# Side-chain swaps in a nanobody against a Nocardioides simplex lipoprotein

Target lipoprotein, possibly a single domain: MTVTTRRSGLRNAALLLAFSALAAGCAGNDEEATVAGATVLIATGALDGESDVMVSGVVEKIGDCLGIKVEQTTYPLIWPRDAKVEDARVSLDDTSFGIGDELSGGGAFLPEPYPSQAPDIPEGCRSATGEVVLLSQLK

Starting nanobody (VHH): QVQLVESGGGLVRTGGSLRLSCAASGSVSGDSIWKWYRQAPGLQREWIATIFGNNLRLYASSVEGRFTGSRENEETVYLYLNNLEPEDTAVYYCEVHDREKGLSYWGQGTQVTVSS

Predicted structure:
Amino acid sequence: MTVTTRRSGLRNAALLLAFSALAAGCAGNDEEATVAGATVLIATGALDGESDVMVSGVVEKIGDCLGIKVEQTTYPLIWPRDAKVEDARVSLDDTSFGIGDELSGGGAFLPEPYPSQAPDIPEGCRSATGEVVLLSQLK
Amino acid sequence: QVQLVESGGGLVRTGGSLRLSCAASGSVSGDSIWKWYRQAPGLQREWIATIFGNNLRLYASSVEGRFTGSRENEETVYLYLNNLEPEDTAVYYCEVHDREKGLSYWGQGTQVTVSS
């Protein structure tokens, strides 16, 4: 199994701060993008290129996050930086998505430790495998 | 298993460029995850780049814009190092992660030394 070297001391400290940020109104503006009460996870940095690894599934909640059900497993779904959340839907490339919609695109299944382009993933949103899905583009 | 061999390191002056290679002893799947790390003497290993599938790439902020990763084929990835500075001096390591087995394989590293 890939052994997670500490991605950073900030990750361990962030777990403590994440509890405090979730429990108090210390959550910053701009992190409250939601779809039907589920947090929409958006990449925090640029991606270079497009994946030829296809990910297909149905948009649904996983814990308090917006995710994607691929076969029998639901994963937290990280959207590209240009995704926008409005009217309880996620818009990308003139397409919008809500819970129950099918989504297919290039992407990756990311095991821990996550690259710095991944936002913090709340513990309650963790998939059965610990993986998250990073969407690089629609197809 | 898979055995990885890094190559292409060497001594280069500040501002110079190198191409590092990482070659696998067998095919890895198209959804494999290839990573580059480096470790300077006395410091912890630092993640610097990830290459997904054929060519989706992520970089640490410390190297973004200067380093470029690519996957040449199912067995080989490259890391192009440009505008090198003395702080880039390190042993550079390659890892491939087999997602199906949840296992990672590492190379032995290749030394990059950047002189003033």

The site combines an acidic target loop, Ala46 to Val53, with strand residues around Leu110 and a proline-rich stretch from Pro111 to Gln117. The binder's CDR2 makes most of the contacts, while CDR3 reaches target Phe109 and Glu131. Numbering is sequential along each chain and follows no antibody scheme.

All structures and binding effects described here are computed, not measured. Each round is compared with the parent, the best design up to that point.

## Round 1: L58F

The L58F variant is predicted to bind more weakly than the parent. Binder Leu58, in CDR2, rests against target Leu47, Pro115 and Gln117. Phenylalanine is also hydrophobic but bulkier, and the variant has no reliable placement on the target. The swap is dropped.

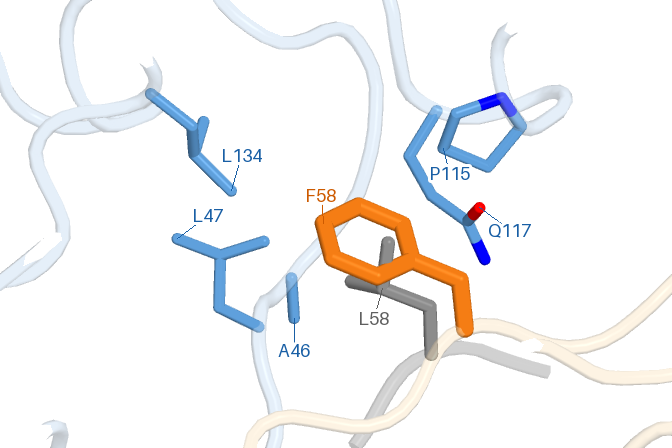
L58F, with the old side chain in gray, the new one in orange and target residues, including Leu47, Pro115 and Gln117, in blue. Here and below, any dashes link polar atoms that lie close in one sampled model; the text goes by what most predictions agree on, which may be fewer bonds.

## Round 2: N55G/L56E/R57K

According to the structural model, N55G/L56E/R57K decreases binding. In the parent's CDR2, Asn55 grazes the acidic loop, Leu56 meets target Ser51 and Ser136, and Arg57 forms a salt bridge and backbone hydrogen bond with target Asp48. The variant finds no clear binding position and is discarded. Charge repulsion from glutamate or a looser backbone from glycine could contribute, but the swaps cannot be separated.

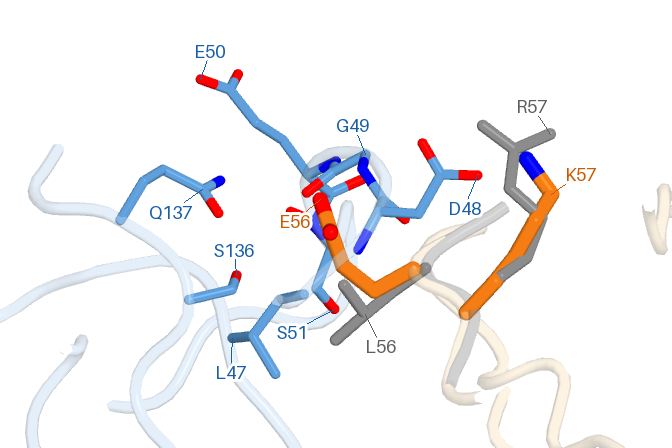
L56E and R57K, overlaid on the parent's pose near target Asp48, Glu50, Ser51 and Ser136.

## Round 3: L58F/R99L/L103V

The L58F/R99L/L103V variant should bind less tightly than the parent. Besides repeating the swap at binder position 58, it removes CDR3 Arg99, which lies against target Phe109 and pairs with the charge of target Glu131. Binder Leu103 has no lasting contact to lose. No dependable complex emerges, and the parent stays.

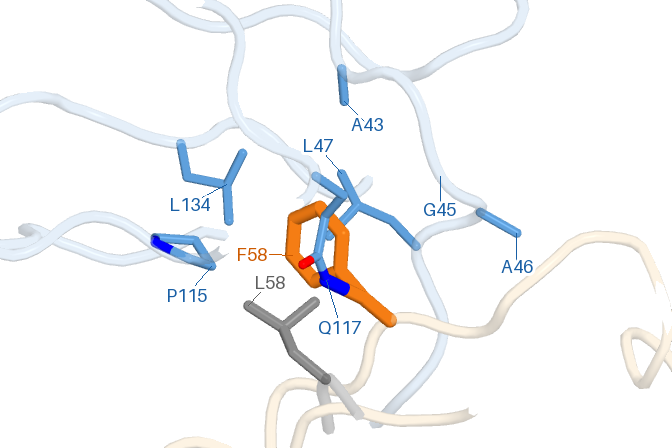
L58F among target Ala46, Leu47, Pro115 and Leu134.

## Round 4: N54S

After N54S, the binder is expected to hold the target far more tightly than the parent does. In CDR2, Asn54 only leans on target Asp52, whereas Ser54 hydrogen-bonds to it through both backbone and side chain. Well-placed donors suit a carboxylate, which probably explains the gain. Ser54 is carried forward.

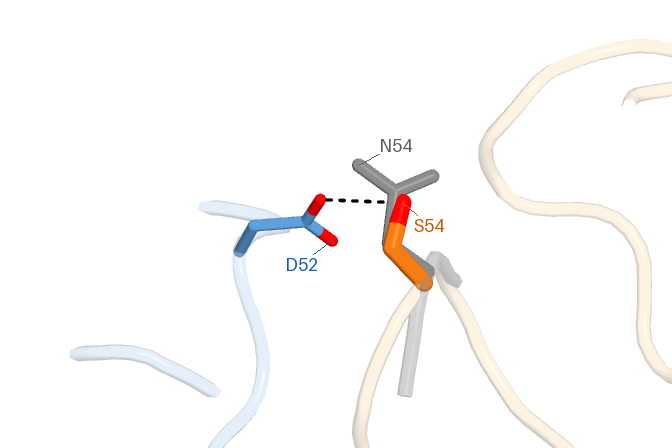
N54S beside target Asp52.

## Round 5: R99E

Against the parent, R99E gives much weaker predicted binding. Binder Arg99 contacts target Phe109 and forms a salt bridge with target Glu131. Glutamate would turn that attraction into repulsion, a plausible reason why the variant has no settled position. Arg99 is retained.

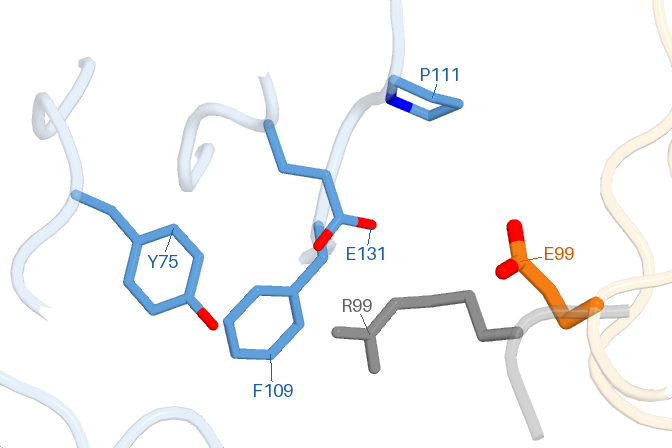
R99E with target Tyr75, Phe109 and Glu131.

## Round 6: F52L/H97Y

In the model, F52L/H97Y increases binding. In CDR2, Phe52 touches target Val53 and Ala108, while Leu52 touches Ala108 and Leu110. In CDR3, His97 only brushes target Pro111, but Tyr97 sits against it, as aromatic rings often do with proline. Binder Leu56 loses contact with target Leu47. Either swap could supply the gain, and both are kept.

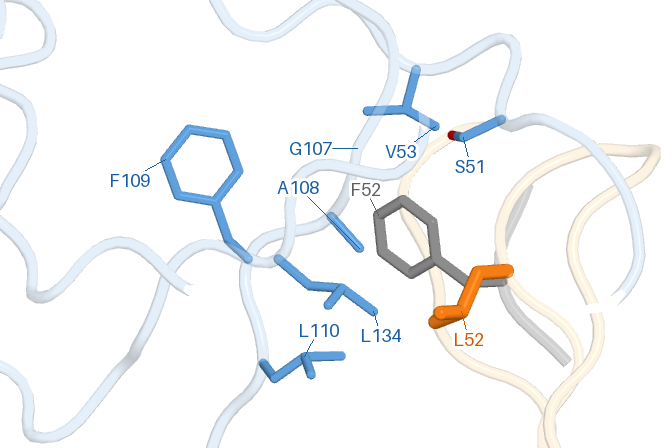
F52L near target Val53, Ala108 and Leu110.

## Round 7: L58E/R99L

The L58E/R99L variant should bind far less tightly than the parent. It puts a charge where binder Leu58 meets target Leu47 and Pro115, and removes the charge that pairs binder Arg99 with target Glu131. Both changes plausibly hurt, although the variant's own contacts cannot be trusted. Neither is kept.

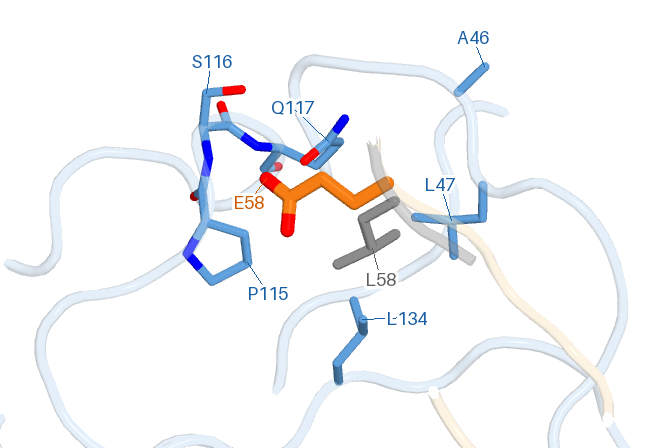
L58E, overlaid on the parent's pose near target Leu47, Pro115 and Gln117.

## Round 8: N55K/L56R

After N55K/L56R, the modelled hold on the target is much looser. In the parent, Asn55 shares a backbone hydrogen bond with target Glu50, and Leu56 lies against target Ser51 and Ser136. The variant has no well-defined binding mode and is set aside. Positive charges might seem suited to an acidic loop, but local fit may matter more here.

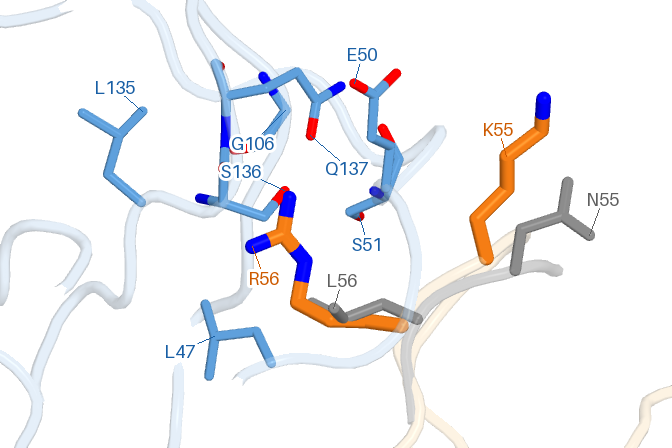
N55K and L56R, overlaid on the parent's pose near target Glu50, Ser51 and Ser136.

## Round 9: L58F

Made on the current parent, L58F is again predicted to weaken binding. Binder Phe58 keeps the leucine's contacts with target Leu47, Pro115 and Gln117 and also reaches Leu134. These contacts do not explain the decline. Leu58 stays.

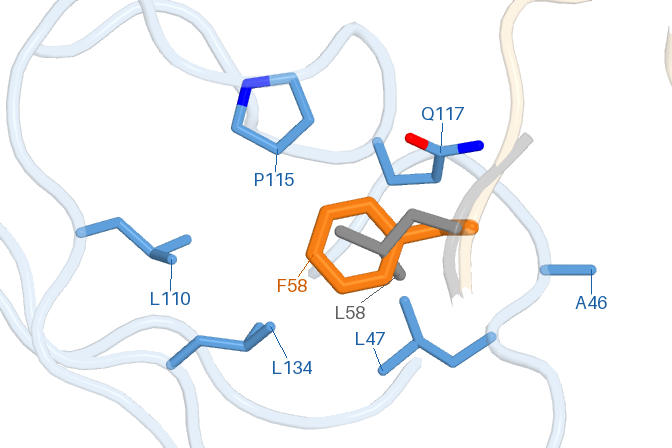
L58F with target Leu47, Pro115, Gln117 and Leu134.

## Round 10: D31N/I33L/L58F

According to the model, D31N/I33L/L58F increases binding. The CDR1 positions keep their partners: target Val53 for residue 31, and target Leu110 and Pro111 for residue 33. Binder Phe58 again adds target Leu134. Elsewhere, binder Leu52 trades target Leu110 for Val53, binder Leu56 regains target Leu47, and binder Tyr97 gains a hydrogen bond to target Glu131. Binder Tyr59 loses contact with target Asp48.

Because L58F alone is unfavorable on the same parent, one or both CDR1 swaps appear to make the difference, perhaps by reseating the binder or removing a negative charge near the acidic loop. All three swaps are carried forward.

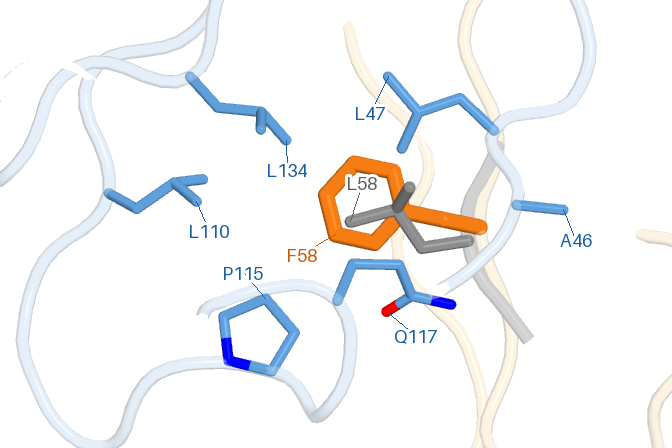
L58F surrounded by target Leu47, Leu110, Pro115 and Leu134.

## Round 11: R99Y

The R99Y variant should bind much less tightly than the parent. Binder Arg99 now hydrogen-bonds to target Tyr75 as well as engaging target Phe109 and Glu131. Tyrosine offers bulk and a hydroxyl but cannot form the salt bridge, and no convincing complex results. The positive charge probably matters, and Arg99 remains.

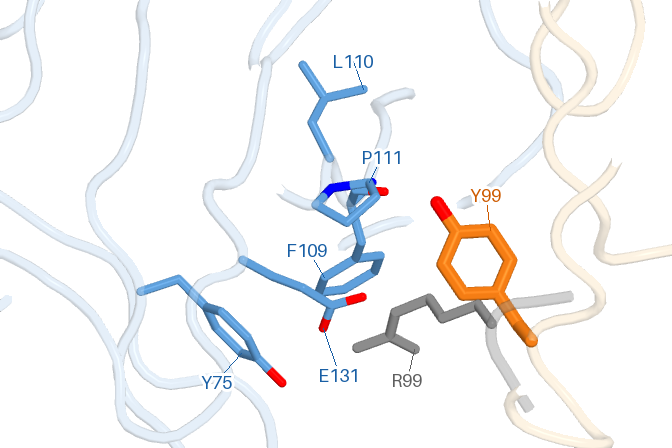
R99Y, overlaid on the parent's pose near target Tyr75, Phe109 and Glu131.

## Round 12: L33F/L56W

After L33F/L56W, the binder is expected to hold on far more loosely. Binder Phe33 keeps the leucine's partners. Binder Trp56 gives up target Glu50, spreads onto target Gly107, Ala108 and Leu134, and hydrogen-bonds to the backbone of target Gly49. Binder Trp47, Asn55 and Phe58 also gain contacts, but binder Arg57 loses its salt bridge, backbone hydrogen bond and packing with target Asp48. That loss may outweigh everything added. Both swaps are dropped.

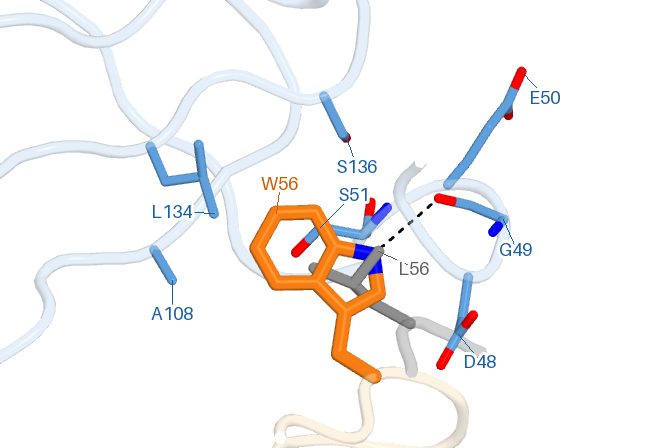
L56W near target Asp48, Gly49, Ala108 and Leu134.

## Round 13: F58L/R99L

Relative to the parent, F58L/R99L has much weaker computed binding. It removes the binder ring that reaches target Leu134 and the arginine that pairs with target Glu131, leaving the variant's position uncertain. The single swaps at binder position 99 make the lost arginine a likely cause, though F58L may contribute. The parent is unchanged.

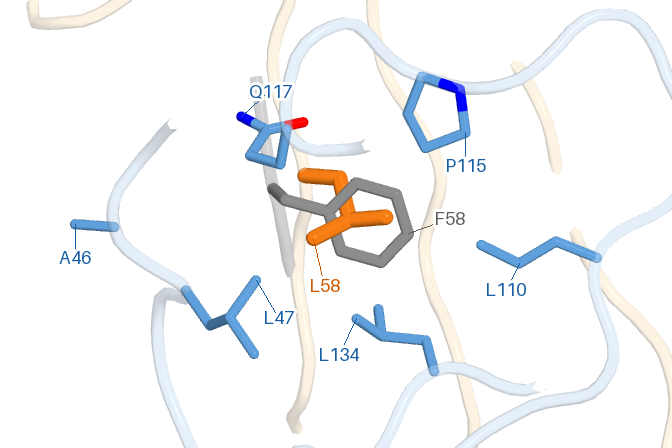
F58L with target Leu47, Pro115 and Leu134.

## Round 14: G53P

In the model, G53P sharply decreases binding. Binder Gly53, in CDR2, makes only glancing contact with target Asp52, yet the proline variant cannot be placed reliably. Proline restricts the backbone and lacks an amide hydrogen, so it may distort the turn that presents the neighboring residues. Gly53 is kept.

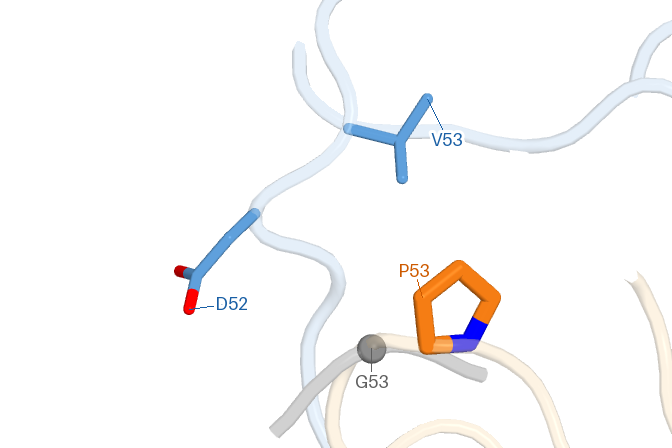
G53P beside target Asp52 and Val53.

## Round 15: L52H/S54W

The L52H/S54W variant should bind more tightly than the parent. Binder His52 preserves the leucine's contacts with target Val53 and Ala108 and adds a hydrogen bond to the backbone of target Gly107. Binder Trp54 replaces the serine's side-chain hydrogen bond to target Asp52 with one from its backbone, and also lies against that residue. Position 54 therefore need not be small. Both swaps are kept, and neither can be credited alone.

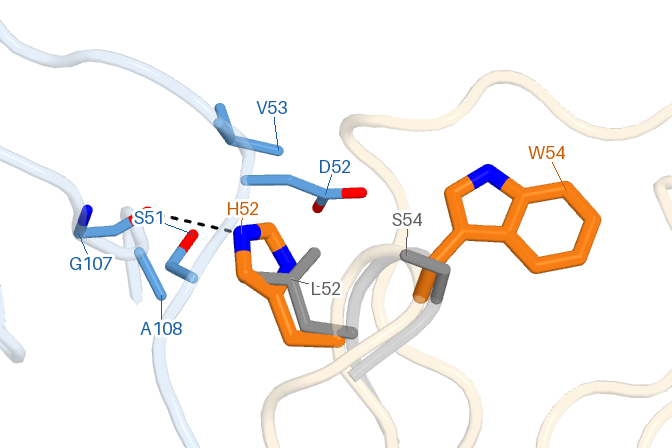
L52H and S54W with target Asp52, Val53, Gly107 and Ala108.

## Final design: D31N/I33L/F52H/N54W/L58F/H97Y

The round 15 variant is the best overall. Its modelled interface is well defined, and it is predicted to bind far more tightly than the starting nanobody.

Final sequence: QVQLVESGGGLVRTGGSLRLSCAASGSVSGNSLWKWYRQAPGLQREWIATIHGWNLRFYASSVEGRFTGSRENEETVYLYLNNLEPEDTAVYYCEVYDREKGLSYWGQGTQVTVSS

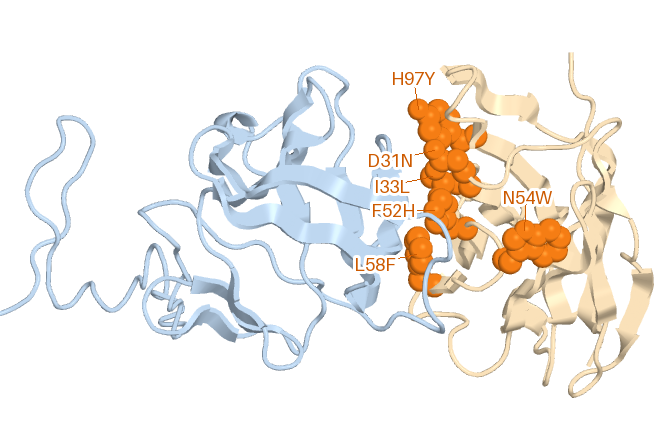
The whole final complex, with the target in pale blue, the binder in pale orange and side chains that differ from the start as orange spheres.

## What the target wants from a binder

The predictions favor a CDR2 whose backbone hydrogen-bonds along the acidic loop, with binder positions 54, 55 and 57 meeting target Asp52, Glu50 and Asp48, respectively. Serine at binder position 54 serves well, as does tryptophan alongside His52. Binder Arg57 and Arg99 supply salt bridges to target Asp48 and Glu131, with the clearest evidence for Arg99.

Around these polar contacts, the favored binder has leucines at 33 and 56, a tyrosine at 97 against target Pro111, and framework Trp47 against target Pro115. Binder position 58 suits a hydrophobic side chain, although phenylalanine comes out ahead only with D31N/I33L.

The predictions disfavor replacing binder Arg99 or putting proline at 53. Combined swaps also argue, less directly, against charge at binder positions 56 or 58, and against added bulk that comes at the cost of the grip on target Asp48.